Reading mutations in a minibinder against MksE

Target, the condensin complex protein MksE from an unclassified Colwellia (possibly one domain of it): MFDKRKSIEIYHQLMNGKVINKHKIVNDGTRAENGLYSEIIENLDDYSKQYIMAGYEFVGLEGLPYFYIREAGTDYISDLDRKIYILLLIIFRYVSQKYSMDKLTHEAGGLSAFDLEEIDNDESFKELAHKAQIGAASISKGIETNLVNKNFMLAKPTGELVLSDVGQAFLEEVKGIYSNIEIDNY

Starting minibinder: MFFKLSDKPVPNSFEFIFDLHLYVFVNGGGDKTVRKLFRIFRKYKEKLKGMTKKETIEFLLKKFEE

This is the structural model for those sequences.
């Protein structure tokens, strides 16, 4: 039987374009199970049918560690999805030249305010963000609006930003293309 | 693409992967375009050894259009 209070919160998050990740960051800075994700899993037919009947695609039904909705019939890249992916790629590119990629996932890691300032002041990233029409006053503001507020990145209690489950999935997809694990078998 | 292109040889590295993704998405492409370019990259990997990032991207785009 579904939990009515969780159903209302799930609705508010999904309809505001947020991802419901398997894990959240709790007050001690550790990752813990997200009760909203568990509620969907335990009542999967009820939650998926609700949004499918409303004309949405319900993404995550194949056992992904996250759920989100998008309008049915939309193709790969909406303008919003494009902005999200470009901002994530800027972050990946920044981290790859300065740190181990584990910085984005490790409990002791995360993008600091200093890292965000360095990204904001990078002339190449500024040119990319401008050409991509991110539209924010700065790349760090774009990250807040498009990644943190949509749950692609999570803020630790100490303020550093780490990848959520959906953020990690995108990183692994990009890495998988390079490592040829995802080669079409030939 | 306005990202500064290095004239150093392209290593198999996250930097090249992220740069190629950025190039595609900034120019209005998507995941299908990225996957096709990486399939071409894998097909010609030995020929591409020693090429700069700029030369590699130019080669991939040329093959993509063929």
């Amino acid at each position: 039987m579904f939990d009515k209070r969780k159903s209302i919160e799930i609705y508010h998050q999904l309809m505001n374009g947020k991802v419901i990740n398997k894990h959240k960051i709790v007050n001690d800075g550790t990752r813990a199970e997200n009760g909203l994700y568990s509620e969907i899993i335990e009542n999967l037919d009820d939650y998926s049918k609700q949004y499918i009947m409303a004309g949405y695609e319900f993404v995550g039904l194949e056992g992904l560690p996250y759920f989100y909705i998008r309008e049915a019939g939309t193709d790969y890249i909406s303008d919003l999805d494009r902005k999200i992916y470009i901002l994530l790629l800027i972050i990946f590119r920044y981290v790859s030249q300065k740190y181990s990629m584990d910085k984005l996932t490790h409990e002791a890691g995360g993008l600091s305010a200093f890292d965000l300032e360095e990204i904001d002041n990078d002339e190449s990233f500024k040119e990319l963000a401008h050409k991509a029409q991110i539209g924010a006053a700065s790349i760090s503001k774009g990250i807040e609006t498009n990644l943190v507020n949509k749950n692609f990145m999570l803020a630790k209690p100490t303020g550093e930003l780490v990848l959520s489950d959906v953020g990690q999935a995108f990183l692994e997809e990009v890495k998988g293309i390079y490592s040829n694990i995802e080669i079409d078998n030939y | 693409m306005f990202f500064k292109l290095s004239d150093k040889p392209v290593p198999n590295s996250f930097e090249f992967i992220f740069d190629l993704h950025l190039y595609v998405f900034v120019n209005g492409g998507g995941d299908k375009t990225v996957r096709k370019l990486f399939r071409i990259f894998r097909k010609y990997k030995e020929k591409l050894k020693g090429m700069t990032k700029k030369e590699t991207i130019e080669f991939l785009l040329k093959k993509f259009e063929e």

The site is mainly helical, taking in target residues from Arg82 to Gly109, Leu128 to Ala132, and Leu171 to Tyr186. The binder has 66 residues, so any higher number belongs to the target. All structures and outcomes here are model predictions, and experiments might disagree. Each variant mutates the incumbent, the best binder so far, and is compared with it.

Q: What follows from p.Glu15Phe in helix 1 with p.Lys32Arg in helix 2?

A: The modelled interface deteriorates, and the binder has no reliable placement. Glu15 forms a salt bridge with target Arg93, which phenylalanine cannot, while Lys32 has no stable contact. Neither mutation is isolated, and neither is kept.

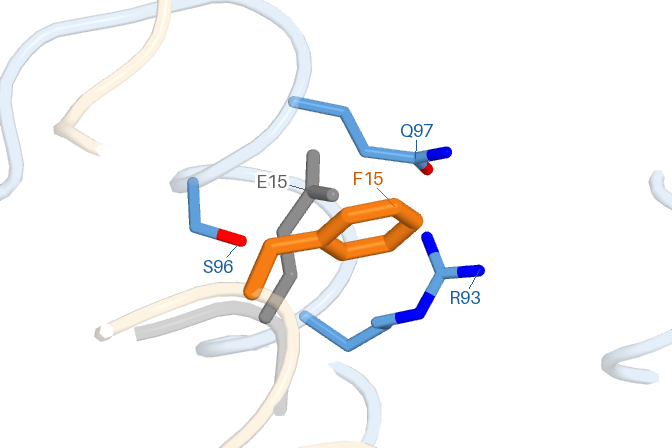
The p.Glu15Phe mutation beside target Arg93, Ser96 and Gln97, with the old side chain gray, the new one orange and target residues blue. The close-ups each come from a single predicted structure, whose polar contacts are dashed; the discussion ignores those that don't recur across predictions.

Q: How do p.Ile17Phe and p.His21Tyr, both in helix 1, fare?

A: They are expected to reduce affinity and are dropped. In the incumbent, Ile17 rests against target Tyr178, and His21 against Leu89 and Val174. Larger side chains might crowd these surfaces, but no dependable complex emerges to show it.

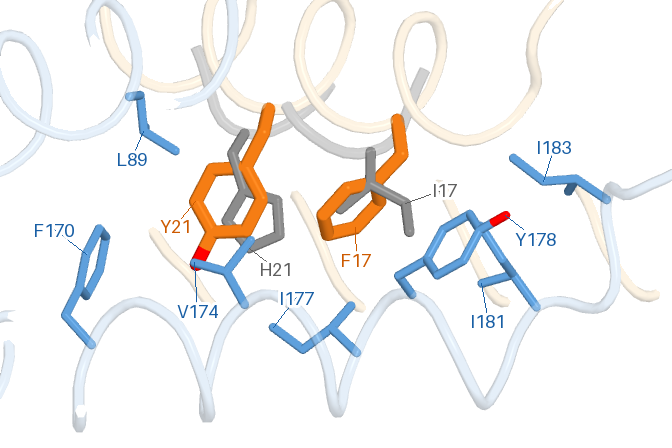
Mutations p.Ile17Phe and p.His21Tyr near target Leu89, Val174 and Tyr178.

Q: What does p.Glu15Leu do alone?

A: Computed binding goes down, so Glu15 stays. The binding geometry is again uncertain. Leucine cannot pair with the charge of Arg93, which may matter in this starting design.

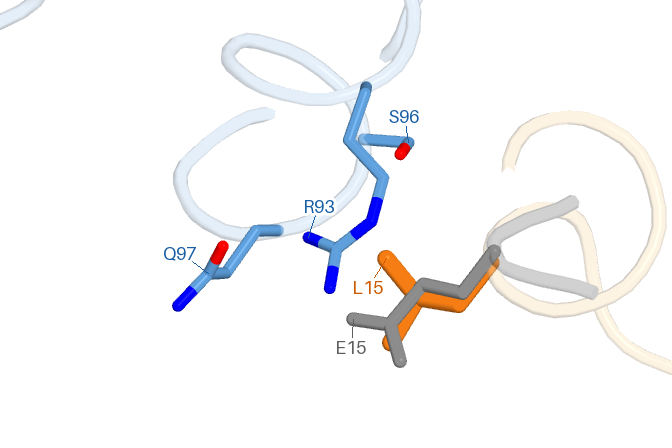
The p.Glu15Leu mutation with target Arg93, Ser96 and Gln97.

Q: What about p.Phe25Ile with p.Val26Ser, late in helix 1?

A: The pair is computed to be unfavorable and is discarded. Phe25 covers target Tyr85, Ile86 and Leu89, while Val26 meets Ile86 and Lys131. Shrinking both plausibly sacrifices nonpolar packing, though the variant cannot be positioned with confidence.

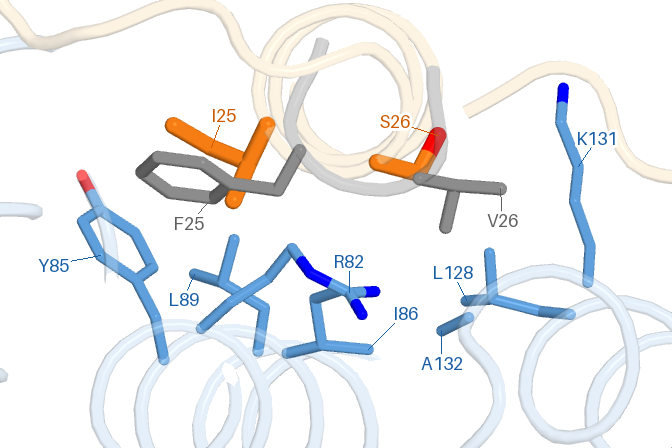
Mutations p.Phe25Ile and p.Val26Ser near target Tyr85, Ile86, Leu89 and Lys131.

Q: What happens with p.Asp31Leu in helix 2 and p.Lys53Pro in helix 3?

A: The modelled interface improves, and this becomes the incumbent. Asp31 lay near target Glu173 and Lys53 near Arg93, each facing its own charge. Now Leu31 leans on Tyr85 and Pro53 grazes Tyr186. Relief of repulsion probably helps, but the credit cannot be divided.

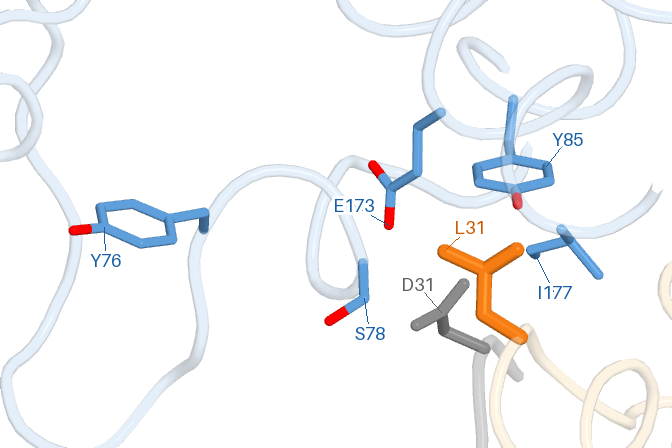
The p.Asp31Leu mutation among target Tyr85, Glu173 and Ile177.

Q: How does p.Phe14Leu in helix 1 compare?

A: It is expected to enhance affinity and is carried forward. Phe14 touched target Met101 and Lys175; leucine keeps only Met101, while binder Leu31 gains contact with Glu173. The smaller side chain may let the helix seat more comfortably.

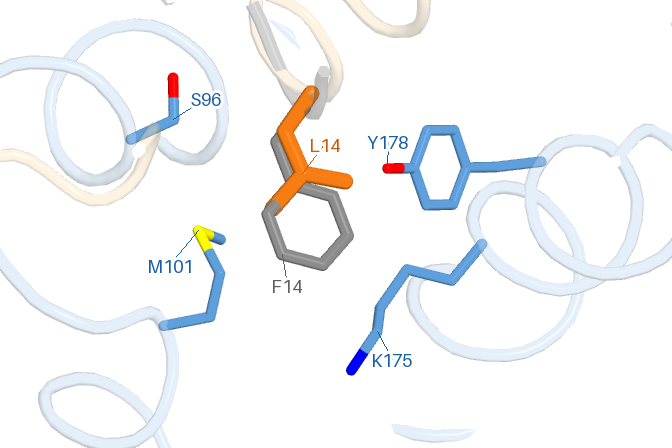
The p.Phe14Leu mutation near target Met101, Lys175 and Tyr178.

Q: What is the effect of p.Pro11Arg, early in helix 1?

A: Computed binding is essentially unchanged, so the incumbent stands. Proline makes no lasting contact, and arginine only brushes target Tyr186. Binder Val34 picks up Ile177 without evident benefit.

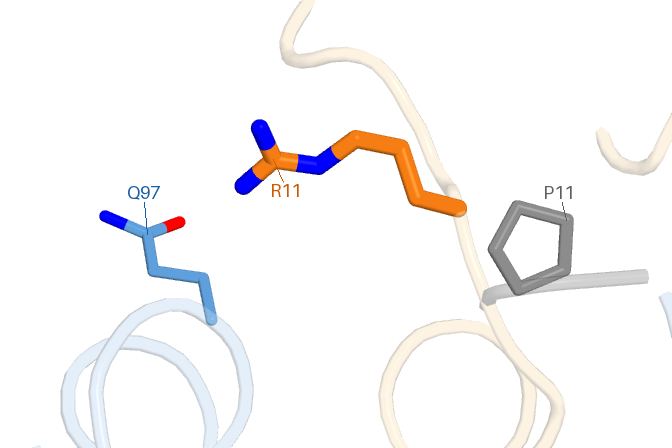
The p.Pro11Arg mutation near target Gln97.

Q: Where do p.Leu22Met in helix 1 and p.Phe38Lys in helix 2 lead?

A: The modelled interface deteriorates, and both are set aside. Met22 retains target Leu89 and Leu128 but trades Arg93 for Ile90. Lys38 keeps Ile181 and hydrogen-bonds to the backbone of Glu173 and Val174, yet loses Ile177. Those bonds may not repay putting a charge on a greasy patch.

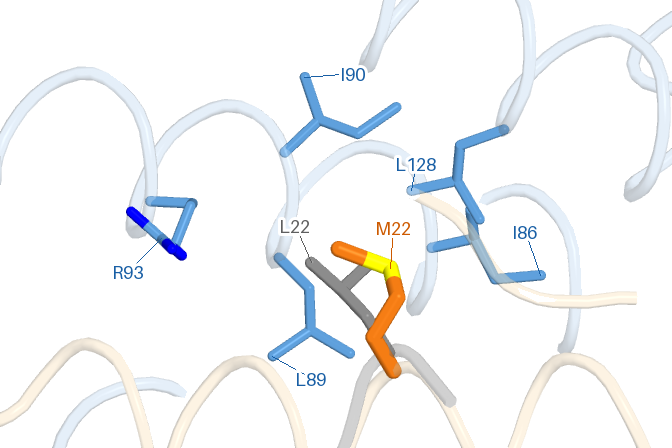
The p.Leu22Met mutation among target Leu89, Ile90, Arg93 and Leu128.

Q: What if p.Pro11Arg is combined with p.Glu15Ile?

A: The combination is computed to be favorable and becomes the incumbent. Ile15 still lies against Arg93, without the salt bridge or the Gln97 contact, and Arg11 skims Ser96 and Gln97. The binder shifts, bringing its loop residue Phe3 onto target Asp102, Lys103 and His106.

Since Arg11 alone was neutral, Ile15 appears responsible, by itself or with Arg11. The bridge is therefore dispensable here. Contacts do not explain why leucine fared differently, though it was tried in an earlier background.

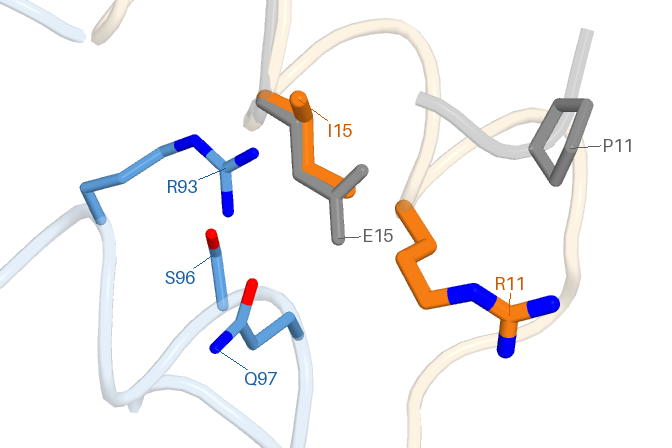
Mutations p.Glu15Ile and p.Pro11Arg beside target Arg93, Ser96 and Gln97.

Q: What comes of p.Ile17Tyr with p.Pro53Ser?

A: Computed binding goes down sharply, and neither is retained. Tyr17 keeps target Tyr178 but loses Val174, while position 53 has no stable contact either way. Binder Phe3 leaves the His106 region for Leu128. A ring may fit poorly at 17, although both aromatic replacements came with a second mutation.

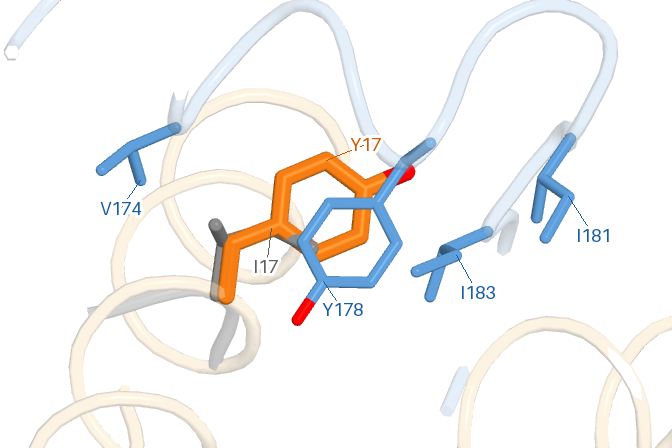
The p.Ile17Tyr mutation near target Val174, Tyr178 and Ile181.

Q: How does the binder respond to p.Phe3Tyr and p.Phe18Leu?

A: These are expected to reduce affinity, so both phenylalanines stay. Tyr3 moves to target Ser124, Phe125 and Leu128, and the backbone hydrogen bonds from binder residues 3 and 4 to Ser100 disappear. In helix 1, Leu18 holds Phe92 and Arg93 but loses Ser96, Met101, Leu171 and Val174, suggesting that it underfills the pocket. Either loss could be responsible.

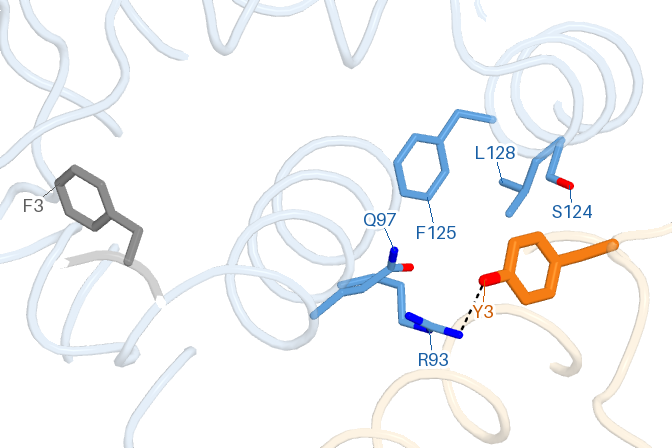
The p.Phe3Tyr mutation near target Ser124, Phe125 and Leu128, with the old binder laid onto the new pose.

Q: What about p.Leu5Phe in the opening loop with p.Arg35Lys in helix 2?

A: The result is computed to be unfavorable, leaving the incumbent in place. Leu5 nestles against target Lys98 and Tyr99, whereas Phe5 finds no steady partner. Lys35 preserves the salt bridge to Glu173 and adds Ile177. The binder shifts and Phe3 leaves the His106 region, so a dislodged loop is a plausible cause.

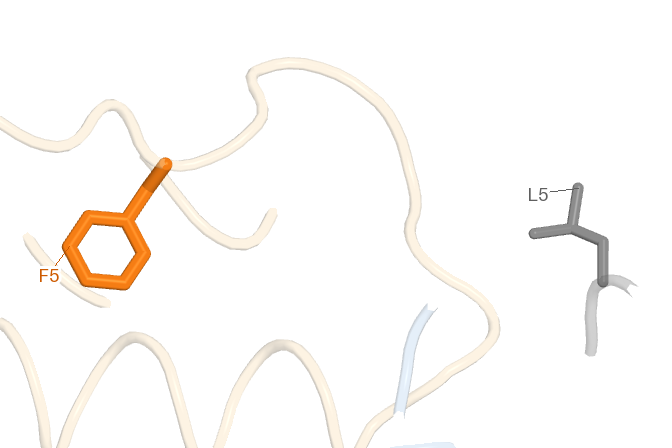
The p.Leu5Phe mutation, with the old binder laid onto the new pose and no target residue close enough to draw.

Q: What follows from p.Gly29Asp, in the loop after helix 1, with p.Phe38Ile?

A: The modelled interface deteriorates markedly, and the pair is dropped. Asp29 loses glycine's glancing contacts with target Ile77 and Arg82. Ile38 reaches Ile177 but no longer Ile181, and Phe3 is again displaced as the binder shifts. Lost backbone freedom at 29 or a poorer shape at 38 could contribute.

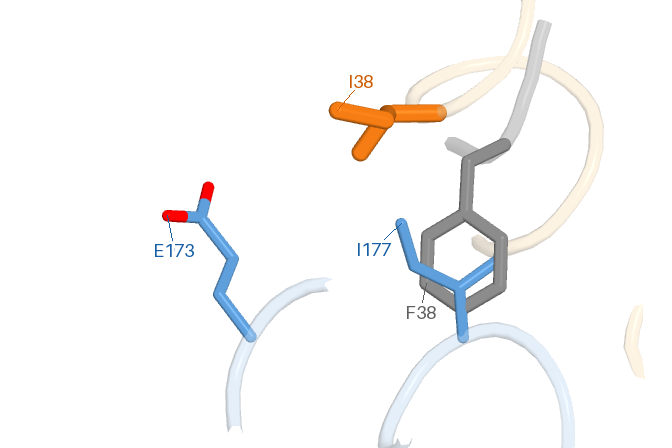
The p.Phe38Ile mutation near target Glu173 and Ile177, with the old binder laid onto the new pose.

Q: How do p.Phe18Met and p.Leu22Tyr fare together?

A: They are expected to reduce affinity greatly and are not kept. The binder moves, and Met18 lies on Leu89, Ile90, Arg93 and Leu128, keeping only Arg93 of its former partners. Tyr22 abandons Leu89, Arg93 and Leu128 to hydrogen-bond with Glu127. One polar bond seems poor compensation for disrupting the central packing.

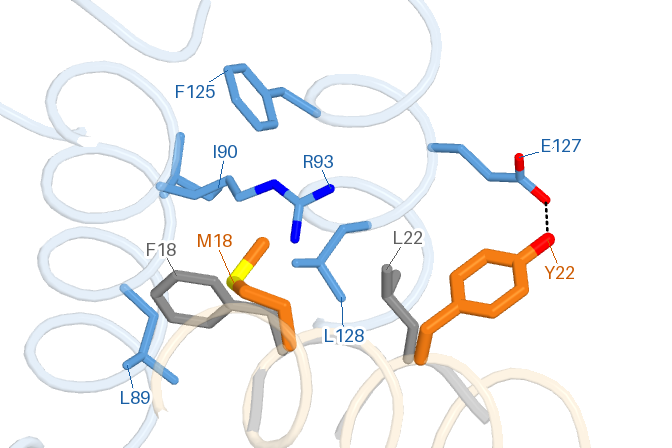
Mutations p.Phe18Met and p.Leu22Tyr near target Leu89, Arg93, Glu127 and Leu128, with the old binder laid onto the new pose.

Q: What does p.Ile15Glu do alongside p.Lys45Gln in helix 2?

A: Computed binding goes down, so Ile15 and Lys45 remain. The Arg93 salt bridge returns, but the binder shifts and Phe3 loses Asp102, Lys103 and His106. Neither residue at 45 has a steady contact. This fits the idea that Ile15 supports the loop's placement, without proving it.

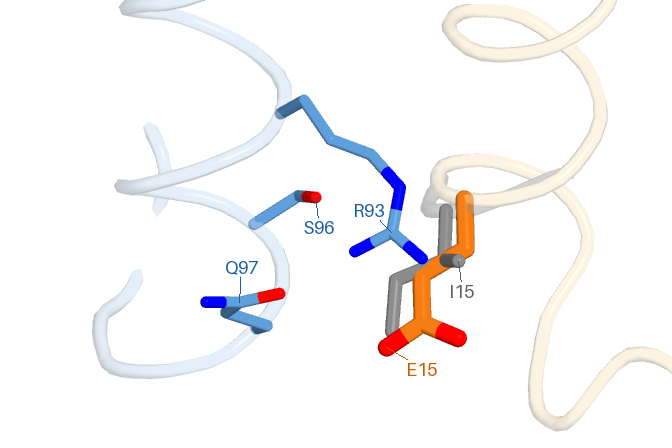
The p.Ile15Glu mutation beside target Arg93, Ser96 and Gln97.

Q: What is the outcome of p.His21Phe with p.Phe38Leu?

A: The modelled interface improves, and both are adopted. Phe21 keeps target Leu89 and Val174 and adds Ile177, a nonpolar setting that should suit it. Leu38 holds both Ile177 and Ile181, unlike lysine or isoleucine earlier. Binder Phe41 gains Asn185 and Lys45 forms a salt bridge with Glu182, while Phe25 loses Leu89 and Arg35 its bridge to Glu173. Neither mutation can be credited separately.

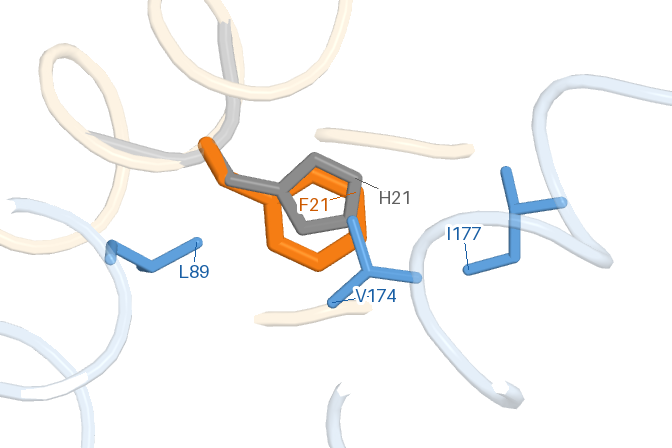
The p.His21Phe mutation against target Leu89, Val174 and Ile177.

That variant is the best overall, with a confidently modelled interface and far better predicted binding than the start: MFFKLSDKPVRNSLIFIFDLFLYVFVNGGGLKTVRKLLRIFRKYKEKLKGMTPKETIEFLLKKFEE

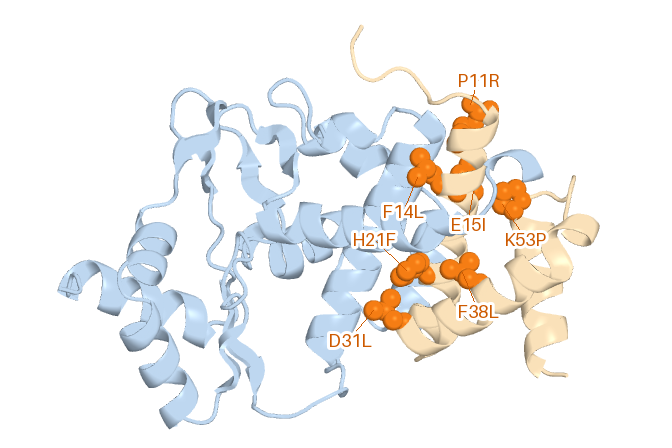
The final complex, with the target pale blue, the binder pale orange and side chains that differ from the start as orange spheres.

The predictions favor a largely nonpolar helix 1 face. Phe18 fills the pocket lined by target Phe92, Met101, Leu171 and Val174, while Phe21, Leu22, Phe25 and Val26 cover the surface around Ile86 and Leu89. Aliphatic side chains suit positions 14 and 17, and isoleucine suits 15, with Asp19 still pairing with Arg93. Leucines at 31 and 38 cover Ile177, and Lys45 meets Glu182. The opening loop is favored with Phe3 by His106, Leu5 by Lys98, and backbone bonds to Ser100.

Although the evidence comes mostly from paired mutations, the predictions argue against like charges near Arg93 or Glu173, aromatic rings at 17, smaller side chains at 18 or 25, polar replacements at 22, 26, 29 or 38, and changes that pull Phe3 away from His106.